The binder covers a mostly helical surface of a phage protein, where a stretch of hydrophobic side chains is bordered by charged and polar ones.

Target sequence: MQIDFNKLEKAMTIGIILCALRSKKKIKQYVGLERLPDLIQVLDELQMDTTFEDREEALISLINKLIDDLLEKDKE

The starting design is a 74-residue minibinder: MSKAERLDRIWLEALLKILQIQQRWTKGLISGYEAKLKATSSKSKRAAYKGMIKGLKGLLKTIEEIIADVEAAL

Here is the predicted structure of the unmutated complex.
């Protein structure tokens, strides 16, 4: 069964992963130039369209979706 | 400026914009949890909000370090 993250959950997950990579050198190894303009556009739209409460909810939702899926998927 | 240097600058500027959005969101989350902390007398909620604030401040520090790394290269 596929985990279904909304855009805001995905955007916050990206921010967390960038922090885990910790350096521009490592980030450059995984993130190509061609995708950045589209990513910025999505983040700008999210920034205009979401509130603190939306972002808090997304943070909580993304970790719980991952935990729930992992617990269900390890039976296969 | 070489083609490789121009592409690298474009990449760094785009990454900086992404990081600045994430920085703003993290600062907003910290401010929101600080407001929640001030508004509640519940011991369990206060402990949870303090933990969240501490974690978010750590994340913010990392974001700001990466921003500084990028800015130094621009």
């Amino acid at each position: 069964m596929q985990i279904d993250f909304n855009k805001l959950e995905k955007a916050m997950t990206i921010g967390i992963i960038l922090c885990a990579l910790r350096s521009k050198k490592k980030i450059k190894q995984y993130v190509g130039l061609e995708r950045l303009p589209d990513l910025i556009q999505v983040l700008d739209e999210l920034q205009m369209d979401t509130t603190f409460e939306d972002r808090e909810e997304a943070l909580i939702s993304l970790i719980n979706k991952l935990i729930d899926d992992l617990l269900e998927k390890d039976k296969e | 400026m070489s083609k490789a240097e121009r592409l690298d600058r474009i990449w760094l500027e785009a990454l900086l914009k992404i990081l600045q959005i994430q920085q703003r969101w993290t600062k907003g989350l910290i401010s929101g949890y600080e407001a929640k902390l001030k508004a509640t007398s519940s011991k369990s909620k206060r402990a949870a909000y303090k933990g969240m604030i501490k974690g978010l401040k750590g994340l913010l520090k990392t974001i700001e370090e990466i921003i500084a790394d990028v800015e130094a290269a621009l």

Its first helix lies across the target's Leu36, Ile40 and Leu43 and reaches Phe52 and Glu56, while its second meets the target's Cys19, Arg22 and Lys24. Every structure and binding effect described here is predicted by computation, not measured.

## Design 1

Is the I18R + W25T variant predicted to bind more strongly than the starting design?

Result: No, far more weakly. Binder Ile18 normally rests against the target's Leu39, Ile40 and Leu43, and binder Trp25 against a patch including target Leu8, Met12 and Leu46. The variant cannot be placed reliably, plausibly because charged and polar side chains suit these oily surfaces poorly. The starting sequence remains the working design.

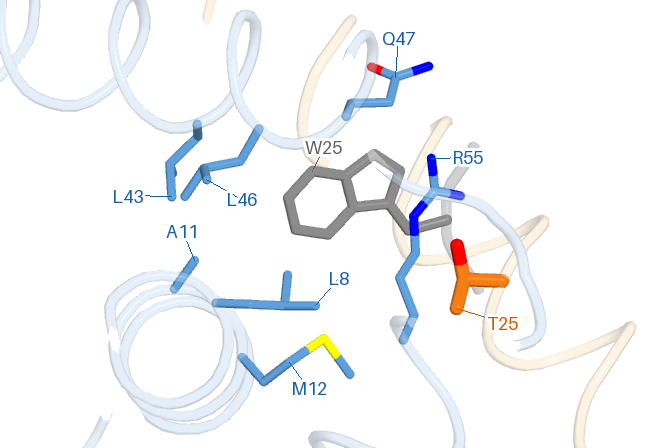
W25T, with the old side chain gray, the new one orange, and target residues including Met12, Leu43 and Gln47 blue. The close-ups each come from a single predicted structure, whose polar contacts are dashed; the text goes by what most predictions agree on, which may be fewer bonds.

## Design 2

Does I10Y + G32W reduce predicted affinity?

Result: No, it stays about the same, and neither change is kept. Binder position 10 trades target Leu33 for Pro37. Binder Trp32 reaches target Phe52, Glu53 and Glu56, hydrogen-bonding to the last, where glycine only grazed Phe52. Added contact evidently need not improve the prediction.

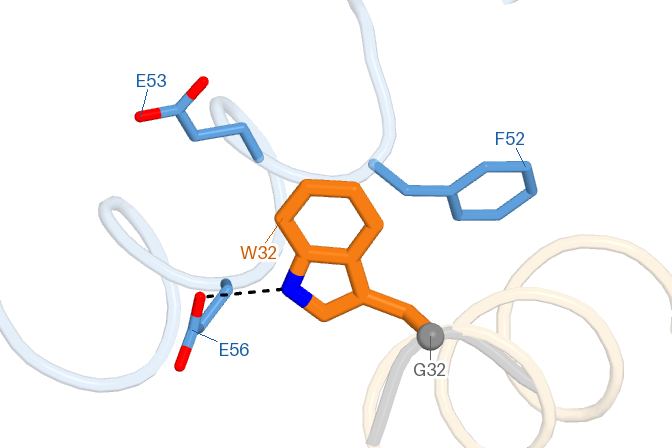
G32W beside target Phe52, Glu53 and Glu56.

## Design 3

Is the V70I version expected to be a better binder than the working design?

Result: No, they are on par. Valine and the slightly larger isoleucine both lean on target Lys24 and appear to do the same job. The binder keeps Val70.

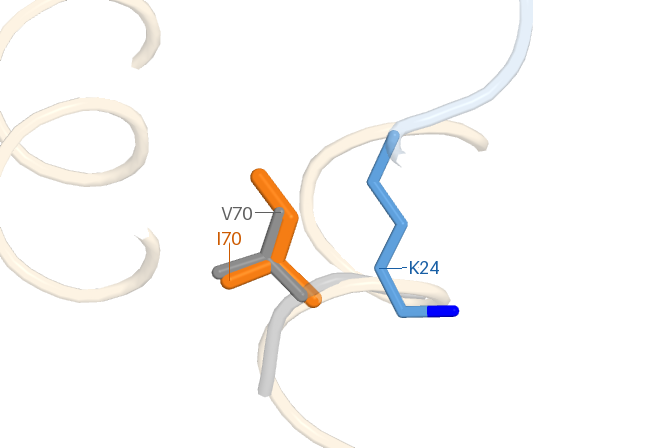
V70I beside target Lys24.

## Design 4

Would swapping the working design for L15H + Y33F improve predicted binding?

Result: No, it is a large setback, and is dropped. No dependable bound structure emerges. Polar histidine may be a poor substitute for binder Leu15 against target Ile27, while phenylalanine lacks the hydroxyl that binder Tyr33 offers target Glu56. This design cannot separate the two effects.

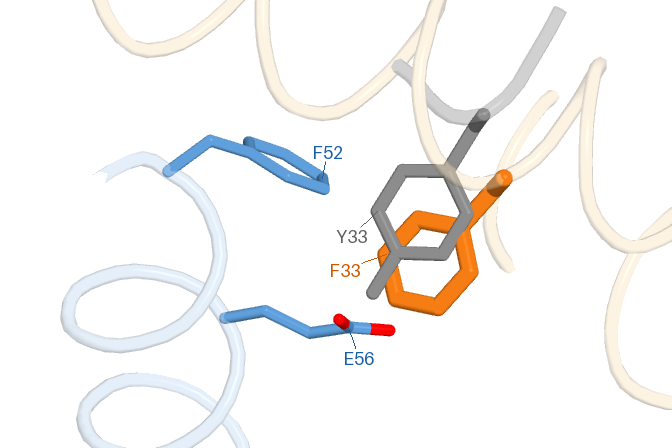
Y33F beside target Phe52 and Glu56.

## Design 5

Is I18L + D69N a stronger binder in the model?

Result: No, far weaker, with no trustworthy placement. In the working design, which stays, Ile18 meets target Leu39, Ile40 and Leu43, and binder Asp69 hydrogen-bonds to the backbone of target Lys24. Both changes look mild, but the shifted branch, the lost charge or both may matter.

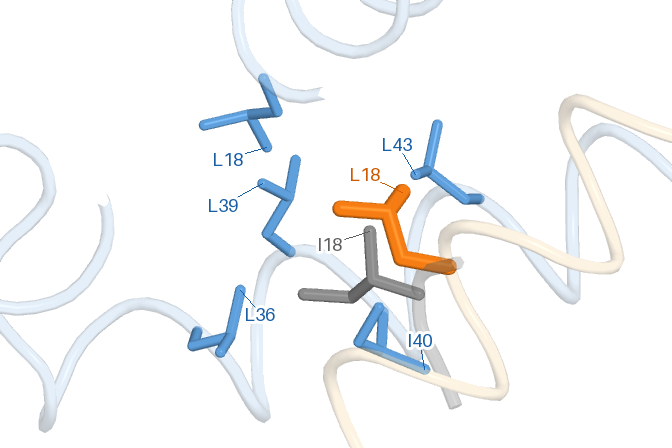
I18L among target Leu18, Leu36, Leu39, Ile40 and Leu43.

## Design 6

Does L15V + I21V reduce computed affinity?

Result: Yes, sharply, and the pair is discarded. Binder Leu15 ordinarily touches target Ile27, and binder Ile21 touches target Leu43 and Gln47. The shorter valines may fail to reach these partners, though the modelled complex is too uncertain to show it.

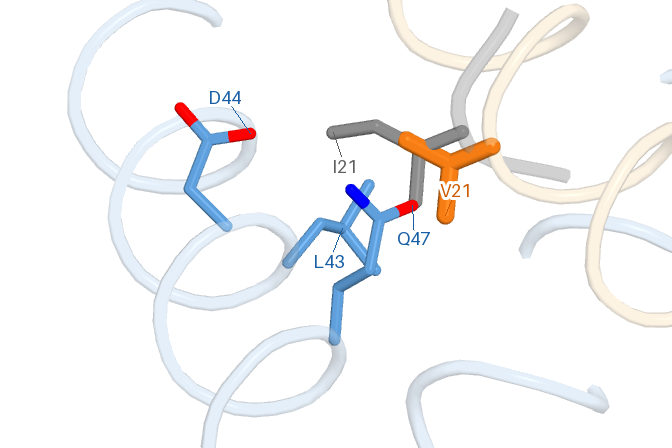
I21V near target Leu43, Asp44 and Gln47.

## Design 7

Is the W11V + A73E version predicted to be the better binder?

Result: No, it is much poorer, and is set aside. Binder Trp11 spans target Lys24, Ile27, Lys28, Leu33 and Leu36 and hydrogen-bonds to the backbone of target Val31. Valine offers neither that breadth nor a side-chain donor. Without a reliable structure, the effect of replacing binder Ala73 beside target Lys24 is unclear.

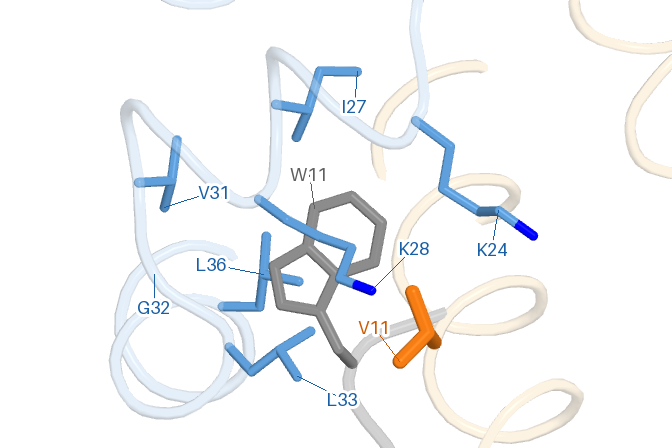
W11V among target Lys24, Ile27, Lys28, Val31, Leu33 and Leu36.

## Design 8

Would moving to D8E + Q22Y improve predicted binding?

Result: Yes, greatly, and this becomes the working design. Binder Glu8 preserves the salt bridge to target Lys28. Binder Tyr22 retains glutamine's hydrogen bond to the backbone of target Ala11 and its contact with Gly15, and adds packing against target Ala11 and Leu43. The ring may fill hydrophobic space while satisfying the backbone, although neither change is tested alone.

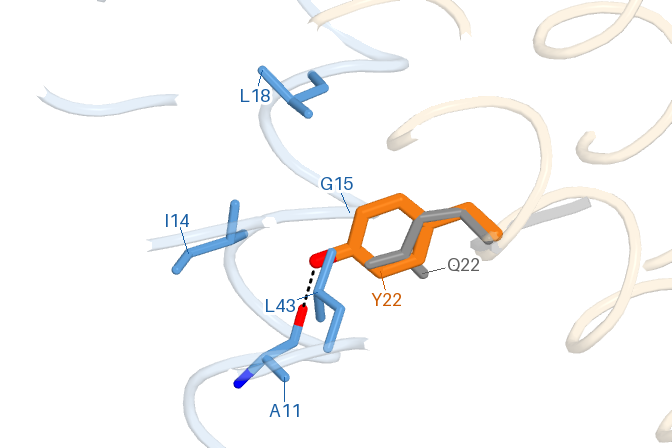
Q22Y among target Ala11, Ile14, Gly15, Leu18 and Leu43.

## Design 9

Is A14L + T62V expected to bind more strongly than the working design?

Result: Yes, and both changes carry forward. Binder Leu14 extends alanine's contact with target Leu36 to Pro37 and Ile40. Binder Val62 stays against target Cys19 and replaces threonine's hydrogen bond to target Arg22 with packing. Fuller nonpolar contact at either site could explain the gain.

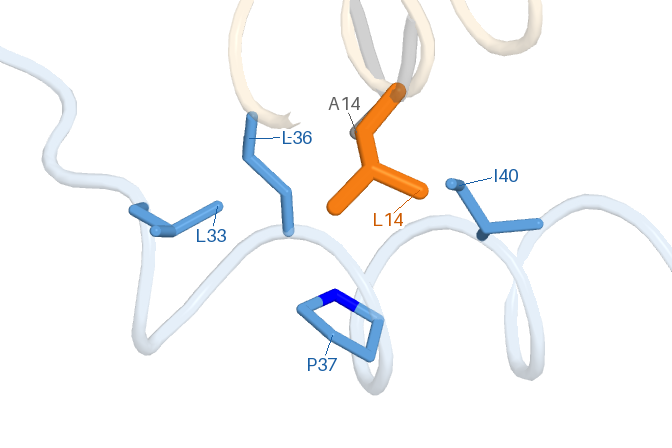
A14L near target Leu33, Leu36, Pro37 and Ile40.

## Design 10

Does Y33L + V62T lower predicted affinity?

Result: No, it leaves it much as it is. Binder Leu33 loses tyrosine's hydrogen bond to target Glu56 and scarcely reaches it, while binder Thr62 recovers the bond to target Arg22. The effects may be small or may cancel. The working design stands.

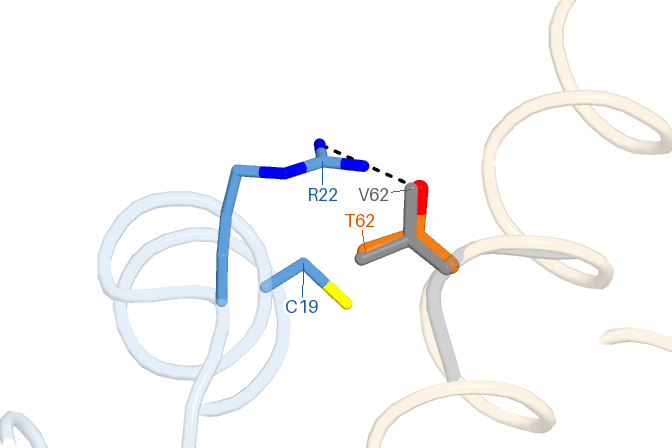
V62T beside target Cys19 and Arg22.

## Design 11

Does the model make the D69E version a better binder?

Result: No, the two are comparable, and the binder retains Asp69. Glutamate keeps the charge and the hydrogen bond to the backbone of target Lys24. Its extra contact with target Ser23 brings no evident benefit.

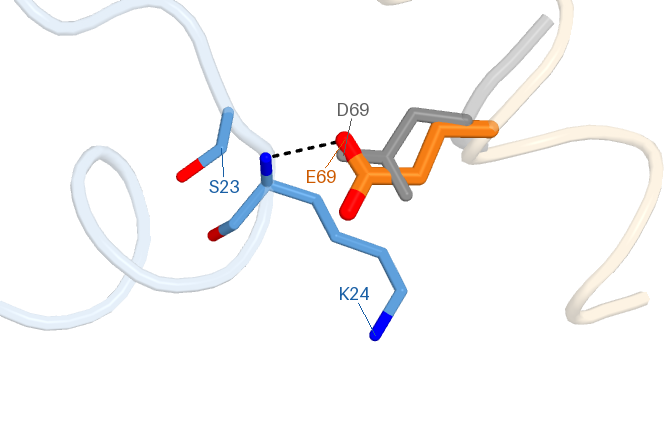
D69E beside target Ser23 and Lys24.

## Design 12

Would adopting E8S + V62W improve computed binding?

Result: No, it is a setback, and is not kept. Binder Ser8 loses the salt bridge to target Lys28. Binder Trp62 adds target Ala20 to valine's partners, Cys19 and Arg22. The missing charge pair is a plausible cause, but tryptophan's bulk could also contribute.

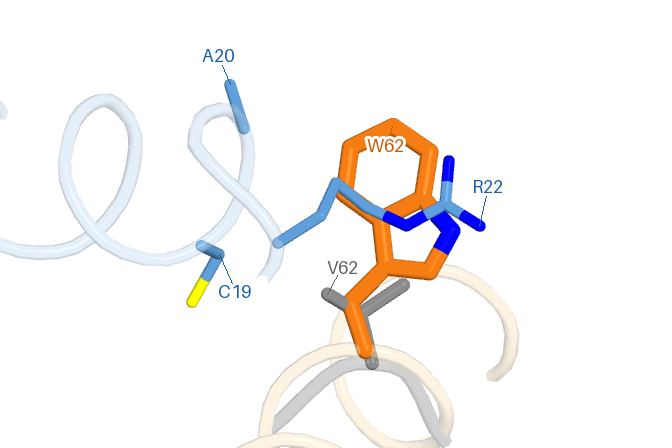
V62W beside target Cys19, Ala20 and Arg22.

## Design 13

Is the W25L variant predicted to be a stronger binder?

Result: Yes, stronger, and it becomes the working design. Binder Leu25 still meets target Gln47 and Arg55 but gives up tryptophan's contacts with target Leu8, Ala11, Met12, Leu43 and Leu46. The contacts do not explain the gain; perhaps a smaller side chain lets the helix settle more easily.

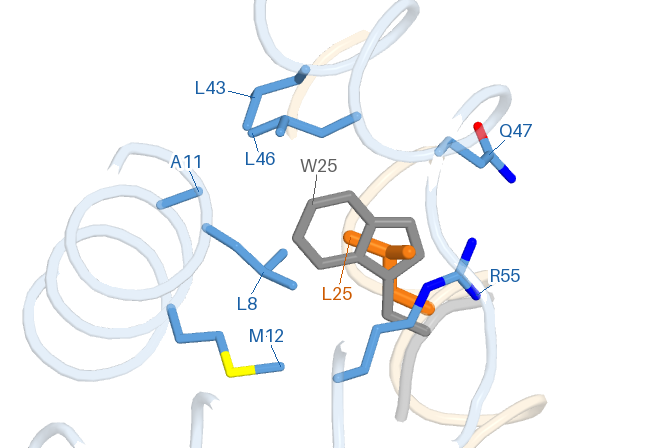
W25L near target Met12, Leu43, Gln47 and Arg55.

## Design 14

Does E8D + K36Q reduce modelled affinity?

Result: No, it is essentially unchanged, and the working design stays. Binder Asp8 maintains the salt bridge to target Lys28. Binder Gln36 still touches target Phe52 but lacks lysine's salt bridge to target Glu56, suggesting that this bridge is dispensable.

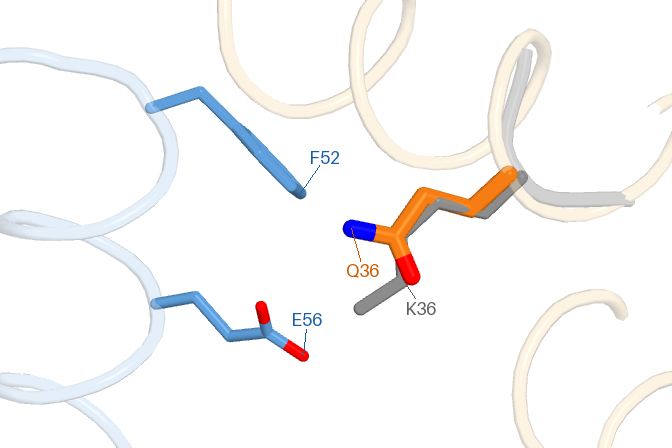
K36Q beside target Phe52 and Glu56.

## Design 15

Is the I18Y + Y33A version expected to bind better?

Result: No, it is a poorer binder in the prediction, and is dropped. Binder Tyr18 keeps isoleucine's partners and adds target Leu18, but binder Tyr22 loses its hydrogen bond and packing with target Ala11, possibly through crowding. Binder Ala33 also gives up target Glu56 and only brushes Phe52, so either change could be responsible.

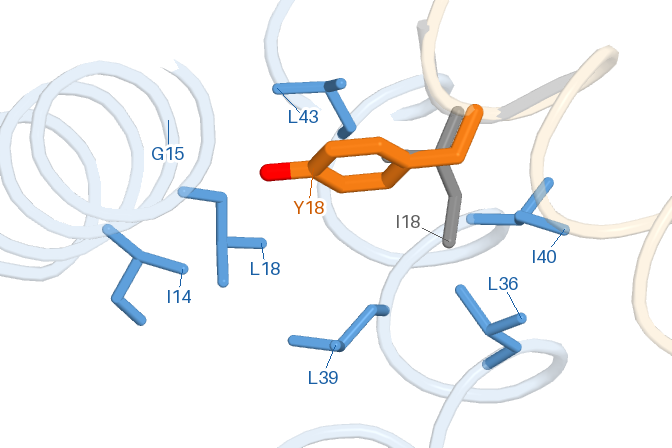
I18Y among target Leu18, Leu36, Leu39, Ile40 and Leu43.

## Design 16

Would replacing the working design with R24S + Y33N improve predicted binding?

Result: No, it is a step back, and neither change is kept. Binder Ser24 and Asn33 still hydrogen-bond to target Gln47 and Glu56, respectively, but packing against those residues and target Phe52 disappears. Hydrogen bonds alone seem not to replace the larger side chains.

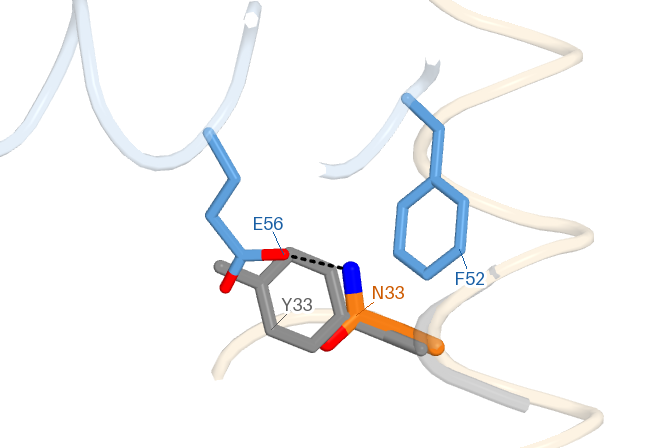
Y33N beside target Phe52 and Glu56.

## Design 17

Is L14G + Y33F computed to be a stronger binder?

Result: No, about equivalent, so the working design holds. Binder Gly14 loses nearly all of leucine's contact with target Leu36, Pro37 and Ile40. Binder Phe33 still lies against target Phe52 and Glu56, without the hydrogen bond. The contacts do not explain why these losses cost so little.

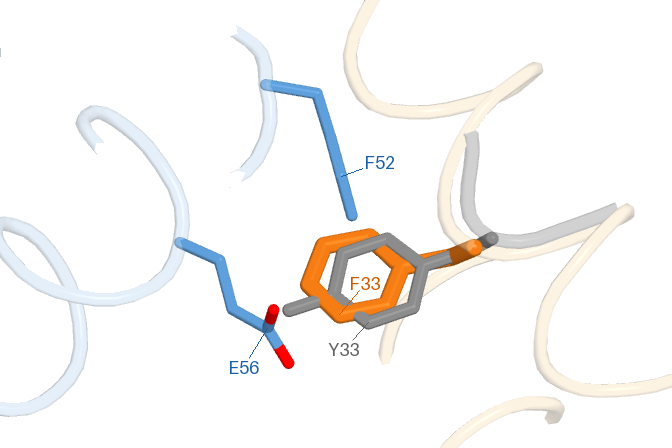
Y33F with target Phe52 and Glu56.

## What this target wants

The best design overall is Design 13, which carries D8E + A14L + Q22Y + W25L + T62V and is predicted to bind far better than the start, with a confidently modelled interface.

Final sequence: MSKAERLERIWLELLLKILQIYQRLTKGLISGYEAKLKATSSKSKRAAYKGMIKGLKGLLKVIEEIIADVEAAL

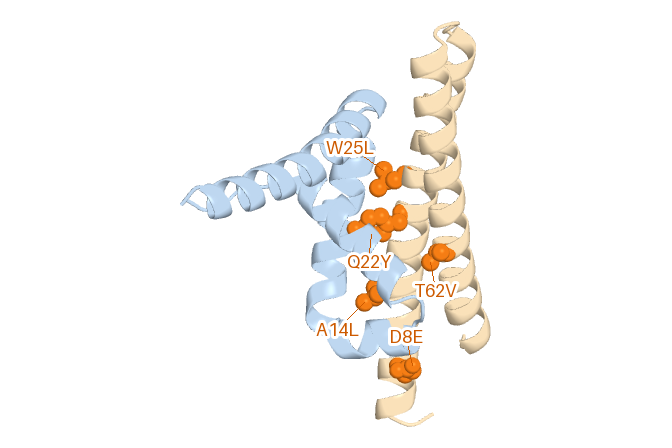
The final complex, with the target pale blue, the binder pale orange, and side chains that differ from the start as orange spheres.

The predictions favor a hydrophobic stripe on the binder's first helix, with Trp11, Leu15, Ile18 and Ile21 covering the target from Ile27 to Leu43. Every design that alters one of these fares worse, even with conservative substitutions, although each carries a second change. Nearby, the binder's position 25 does better with leucine than tryptophan. Binder Tyr22 probably helps by combining ring packing with a backbone hydrogen bond, since its companion change, D8E, can be reversed alongside K36Q at little cost.

Around this stripe, the predictions favor an acidic side chain of either length at binder position 8, facing target Lys28, and at 69, facing target Lys24. They also support keeping binder Arg24 against target Gln47. Binder position 33 accepts tyrosine, phenylalanine or leucine, whereas alanine and asparagine appear only in poorer designs. Binder Leu14 and Val62 help as a pair, yet neither appears essential.

Changes to avoid, on these predictions, are those that shrink, reshape or add polarity to the hydrophobic stripe, or remove the two acidic side chains. Extra bulk at binder positions 10, 32 and 70 shows no predicted advantage.